A tryptophan on one strand of the target, a VOC family protein from Hyphomicrobiales, lies where the CDR1 and CDR2 loops of a nanobody (VHH) binder meet its surface. All structures and binding outcomes here come from prediction, not from measurement.

Target sequence: MQLWQNSKEYPLTSTDLKFRGGRNIAMKLPPHQYEATITFYRDTLGLDVKQTSDNSHAVDYGPIRLWLDRCVKASHAELWLDIGTNDTKAAAQHLAQKDVVRCDAIEELPANFDGYWIASPAGVVHIVSGYEDSGAV

Starting binder: QVKLQESGGGLVQPGGSLRLSCASSVPIFSFDIVGWYRQAPGKQRELVAGIRPFDRRDYADSVKGRFTISRDDAKNTVFLQMNSLTTEDTAVYYCNAKLFEGKDTYDYWGQGTQVTVSS

That tryptophan is target Trp67. Numbering is sequential along each chain, not an antibody scheme, and residues belong to the binder unless marked as the target's. Each design is made from, and compared with, the best so far, called the working design.

Q: Is predicted binding better, worse or tied with Arg52Leu plus Gly102Asp?

A: Worse. In CDR2, Arg52 starts out against target Trp67, with a hydrogen bond to target Ser56 and a salt bridge to target Asp69. In CDR3, Gly102 makes a backbone hydrogen bond to target Lys50. The variant cannot be placed reliably, and neither substitution can be blamed alone.

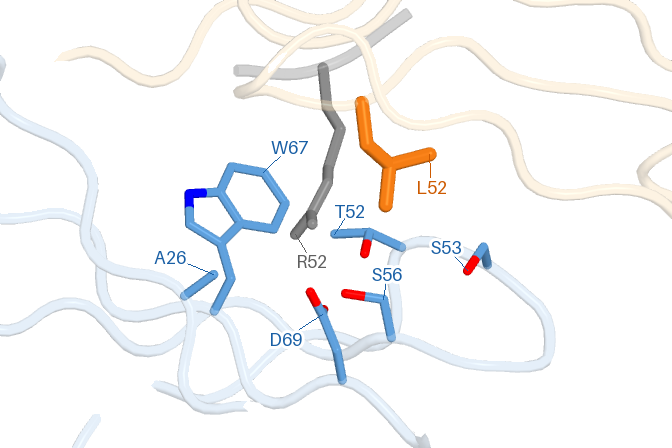
Arg52Leu near target Ser56, Trp67 and Asp69, with the old side chain gray, the new one orange and target residues blue. Here and below, any dashes link polar atoms that lie close in one sampled model; the text goes by what most predictions agree on, which may be fewer bonds.

Q: Does computed binding rise after Arg52Met?

A: Yes, it rises, and this becomes the working design. Met52 trades the arginine's contacts for packing against target Ser53. Elsewhere, Asp32 gains a salt bridge to target Arg23, and Gly102 a backbone hydrogen bond to target Arg65. A flexible, uncharged side chain may let the loops settle more favorably.

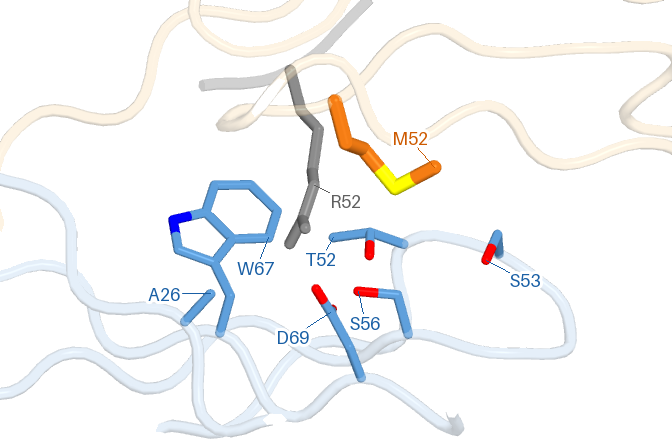
Arg52Met beside target Ser53, Trp67 and Asp69.

Q: What verdict would you give Arg56Asp plus Phe100Glu?

A: Very unfavorable; predicted binding drops sharply. In the working design, Arg56 of CDR2 pairs with target Asp69, while Phe100 of CDR3 rests on target Thr52, Arg65 and Trp67. No dependable pose emerges afterward. Charge repulsion and lost aromatic packing are both plausible causes.

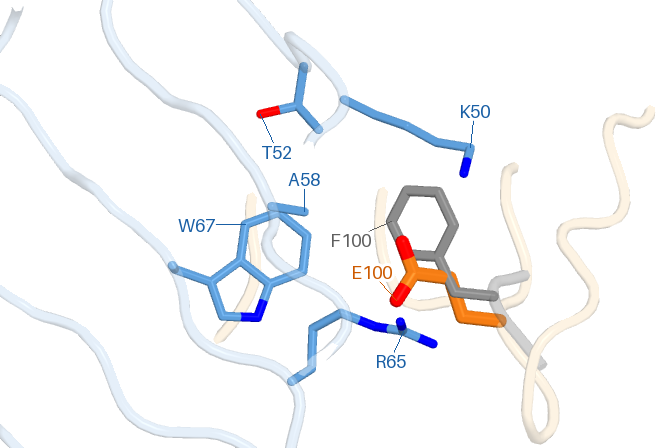
Phe100Glu laid onto the earlier design's pose, near target Thr52, Arg65 and Trp67.

Q: Would you expect Asp58Pro to push affinity up or down?

A: Down, in the prediction. Proline keeps this CDR2 position against target Ser53 but cannot reproduce the aspartate's hydrogen bond to it. Leu47 also leaves that serine, and Gly102 loses its bond to target Arg65. Together these losses may explain the decline.

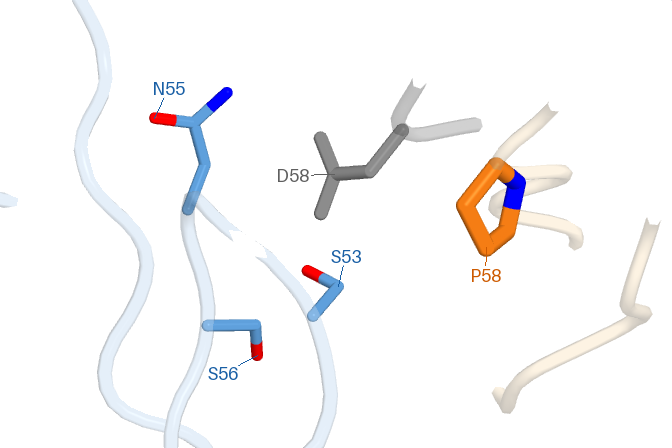
Asp58Pro with target Ser53, Asn55 and Ser56.

Q: Does Phe100His compromise modelled binding relative to the working design?

A: Yes, severely. Phenylalanine lies against target Thr52, Arg65 and Trp67, whereas the histidine variant finds no convincing placement. A smaller, more polar ring appears to be a poor match for this patch.

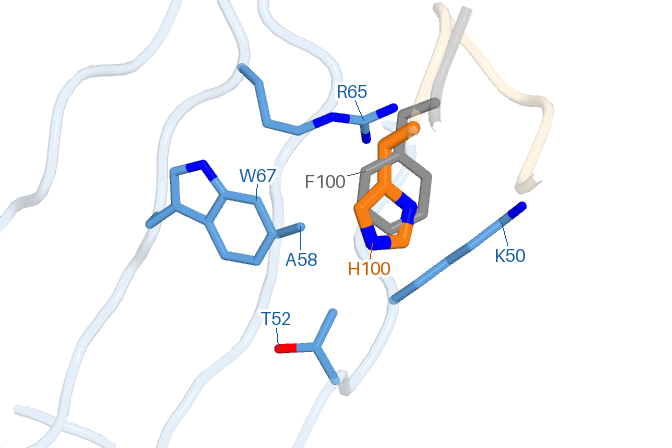
Phe100His among target Thr52, Arg65 and Trp67.

Q: Does Pro27Lys plus Asp58Asn compromise recognition of the target?

A: No, predicted recognition is about the same, and the working design stays. In CDR1, Lys27 reaches target Glu132, where proline has no lasting contact. Asn58 only grazes target Ser53, without the earlier hydrogen bond. Gains and losses may cancel.

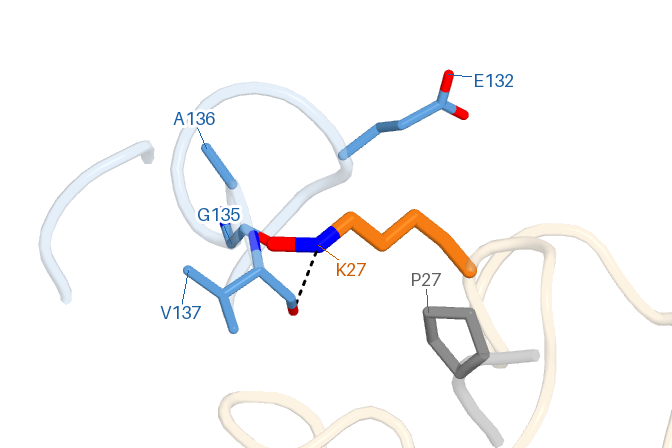
Pro27Lys near target Glu132 and Val137.

Q: Would you tag Lys103Tyr as better, worse or a tie?

A: Worse, as computed. Lys103 in CDR3 makes a backbone hydrogen bond to target Lys50; tyrosine loses it and leans on target Asp60 instead. The new packing apparently fails to repay that loss.

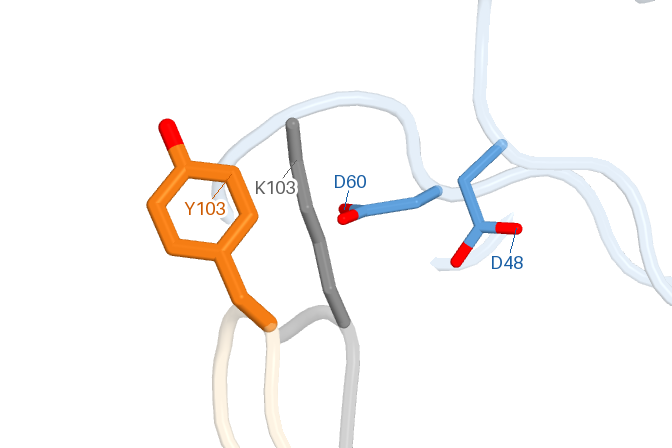
Lys103Tyr with target Asp48 and Asp60.

Q: Does predicted binding rise after Gly102Trp?

A: No, it falls steeply. Glycine bonds through the backbone to target Arg65, but with tryptophan the binder's position becomes uncertain. This part of CDR3 probably needs glycine's small size or backbone freedom.

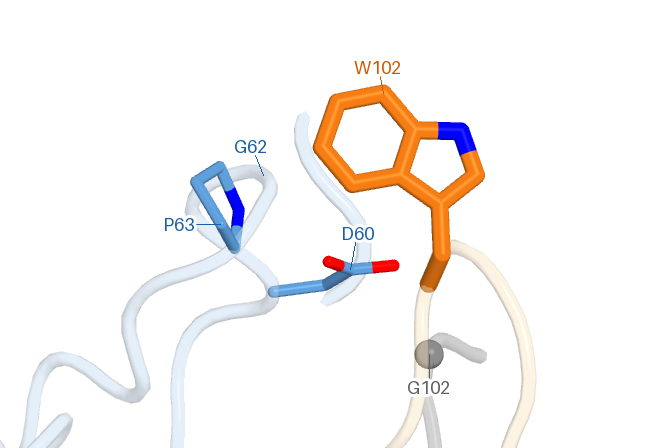
Gly102Trp beside target Asp60, Gly62 and Pro63.

Q: What is your verdict on Asp55Ala plus Asp58Pro?

A: Highly favorable; predicted binding climbs sharply, and both substitutions join Met52 in the working design. In CDR2, Asp55 touches target Leu109, Pro110 and Phe113, and alanine keeps the last two. Pro58 meets target Ser53 without a hydrogen bond, while framework Arg71 gains a salt bridge to target Asp133 and a bond to the backbone of target Glu132.

Since Asp58Pro alone does worse, Ala55 makes the difference here, perhaps by removing a charge from a nonpolar patch.

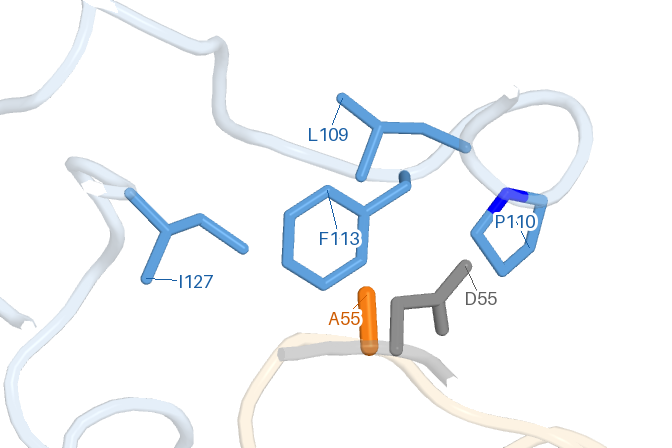
Asp55Ala near target Leu109, Pro110 and Phe113.

Q: Does Arg56Asn compromise predicted binding relative to the working design?

A: No, it roughly matches it, and Arg56 is kept. Arginine contacts target Ser56 and Trp67 and forms a salt bridge with target Asp69, which asparagine scarcely reaches. The contacts do not explain the tie, although salt bridges often contribute little once the cost of shedding water is paid.

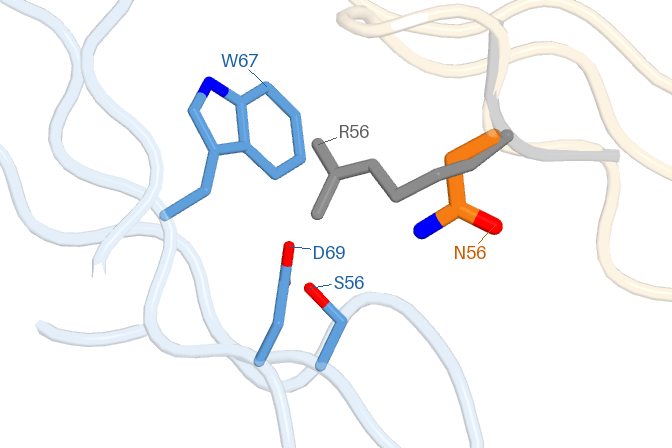
Arg56Asn with target Ser56, Trp67 and Asp69.

Q: Does Pro53Val plus Phe54Asn push computed affinity up or down?

A: Far down. In CDR2, Pro53 sits against target Asn24 and Trp67, and Phe54 nestles among target strand residues including Ile25, Trp80, Leu81, Trp117 and Ile127. The variant yields no trustworthy arrangement. Losing the ring from this largely hydrophobic pocket is a likely cause, but the proline's share cannot be separated.

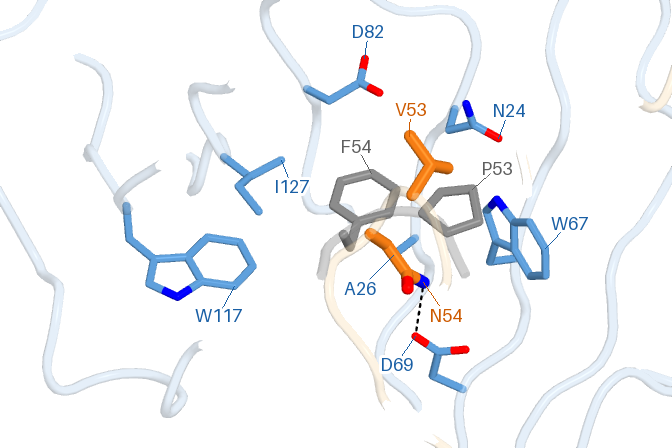
Pro53Val and Phe54Asn among target Asn24, Trp67, Trp117 and Ile127.

Q: Does Phe100Asn compromise recognition of the target?

A: Yes, predicted recognition suffers greatly. Asparagine preserves the backbone hydrogen bond to target Arg65 but gives up the ring's packing against target Lys50, Thr52, Ala58 and Arg65. The backbone bond alone seems insufficient.

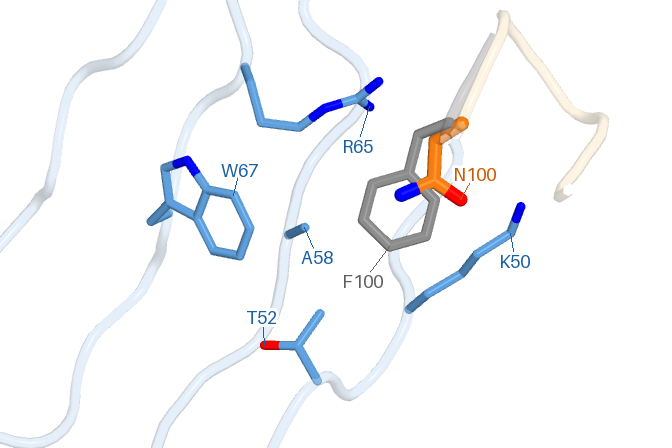
Phe100Asn near target Lys50, Thr52, Ala58 and Arg65.

Q: Better, worse or tie: which fits Arg57Asp?

A: Much worse, by prediction. Arg57 in CDR2 lies along target Pro110, which the shorter aspartate hardly brushes. Neighboring Arg56 also loses target Ser56 and Trp67 and approaches the like charge of target Lys28, suggesting that the disturbance spreads along the loop.

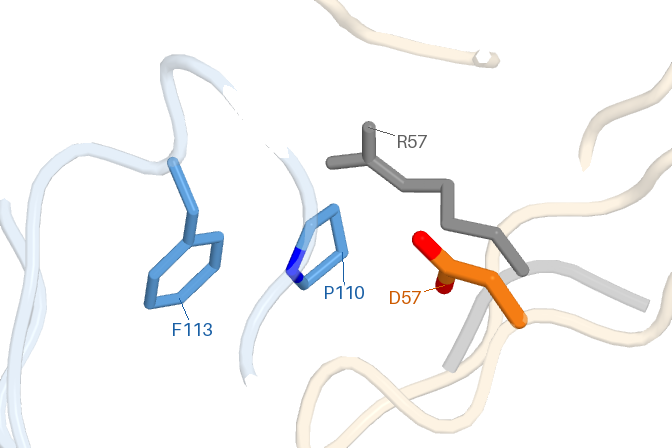
Arg57Asp beside target Pro110 and Phe113.

Q: Does modelled binding rise after Ala55Met?

A: No, it falls a long way. Methionine retains alanine's contacts with target Pro110 and Phe113 and adds target Leu109. Extra contact does not account for a loss, though the larger side chain may crowd the site.

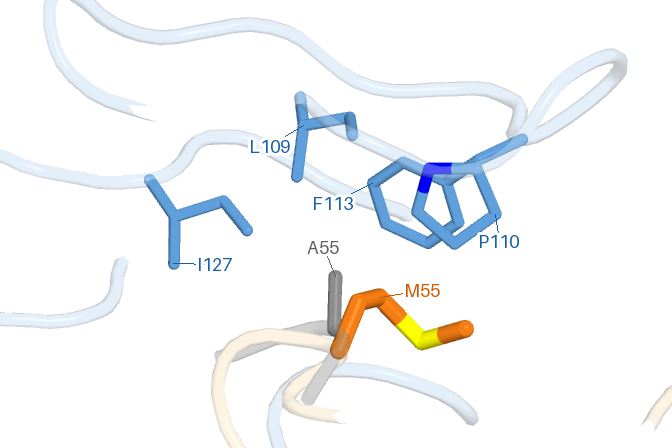
Ala55Met with target Leu109, Pro110 and Phe113.

Q: What verdict does Phe100Asp earn?

A: Strongly unfavorable for predicted binding. Aspartate replaces the ring's packing with a salt bridge to target Arg65. The pose shifts, separating Ile33 from target Thr52 and breaking the bridge between Arg71 and target Asp133. Matching a charge seems a poor exchange for a broad nonpolar face.

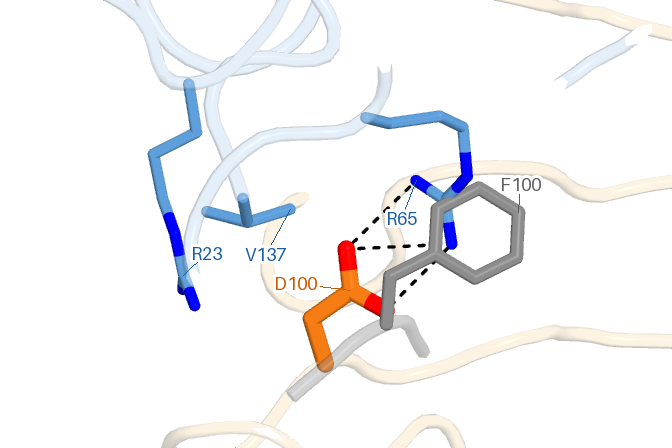
Phe100Asp near target Arg23 and Arg65, with the old binder laid onto the new pose.

Q: Does Ala55Asn compromise computed binding relative to the working design?

A: Yes, heavily. Asparagine adds target Leu109 to alanine's contacts, while Arg71 loses its bond to the backbone of target Glu132. Aspartate, methionine and asparagine all reach that leucine and all trail alanine, so size probably matters more than charge here.

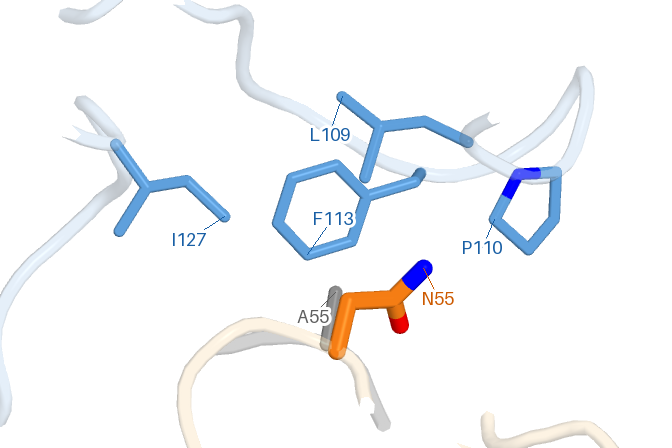
Ala55Asn beside target Leu109, Pro110 and Phe113.

Q: Which way does Met52Gln plus Phe100Tyr push predicted affinity?

A: Neither way, it seems, so the working design stands. Gln52 swaps methionine's contact with target Trp67 for a hydrogen bond to the backbone of target Thr52. Of phenylalanine's partners, Tyr100 keeps only target Arg65. Its similar ring may be tolerated, or glutamine may offset a loss.

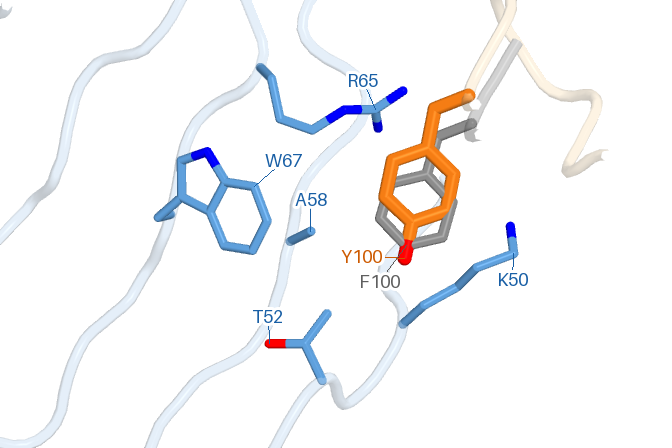
Phe100Tyr among target Lys50, Thr52 and Arg65.

Q: Does Arg57Asn plus Phe100Arg compromise recognition of the target?

A: Yes, modelled recognition is far poorer. Arg57 normally meets target Pro110, and Phe100 covers the patch around target Lys50 and Arg65; the variant has no well-defined pose. Arginine might be repelled by those positive charges, but either substitution could contribute.

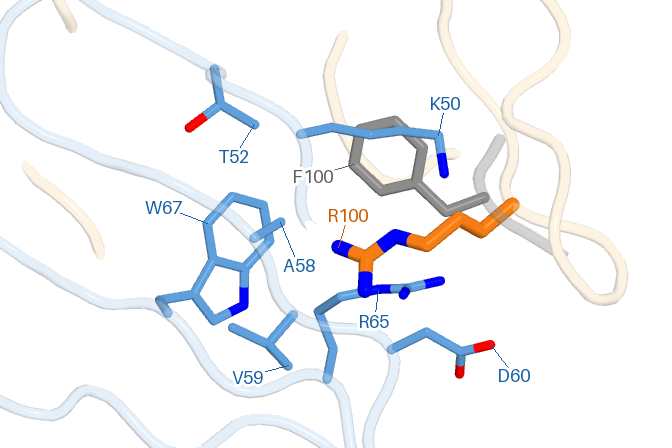
Phe100Arg laid onto the earlier design's pose, near target Lys50, Asp60 and Arg65.

The best design overall carries Arg52Met, Asp55Ala and Asp58Pro. It is predicted to bind far better than the starting binder, with moderate confidence in its interface.

Final binder: QVKLQESGGGLVQPGGSLRLSCASSVPIFSFDIVGWYRQAPGKQRELVAGIMPFARRPYADSVKGRFTISRDDAKNTVFLQMNSLTTEDTAVYYCNAKLFEGKDTYDYWGQGTQVTVSS

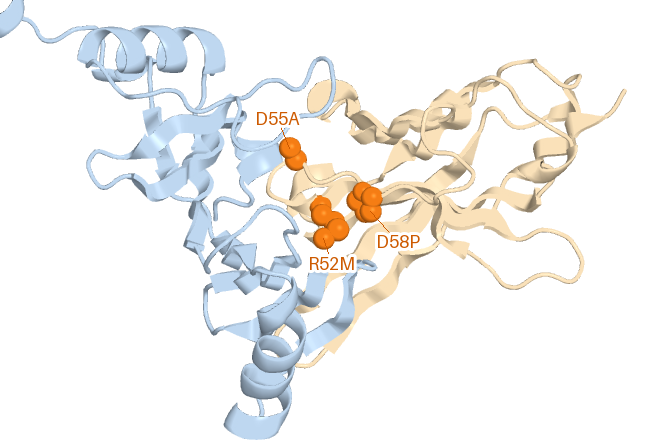
The final complex, with the target pale blue, the binder pale orange and the side chains changed from the start as orange spheres.

The predictions favor a binder with two aromatic anchors. Phe54 fills the pocket around target Trp80 and Trp117, with Pro53 against target Trp67, although these two binder residues are only tested together. Phe100 covers target Lys50, Thr52, Ala58 and Arg65; only tyrosine, alongside Gln52, holds level in its place.

Around these anchors, the predictions favor a small alanine at 55, a flexible neutral side chain such as methionine at 52, arginine at 57, glycine at 102 and lysine at 103. Position 56 tolerates asparagine, and proline at 58 is supported only together with Ala55. They argue against bulk at 55 or 102, aspartate at 57, and smaller polar or charged side chains at 100, even when one offers a new salt bridge.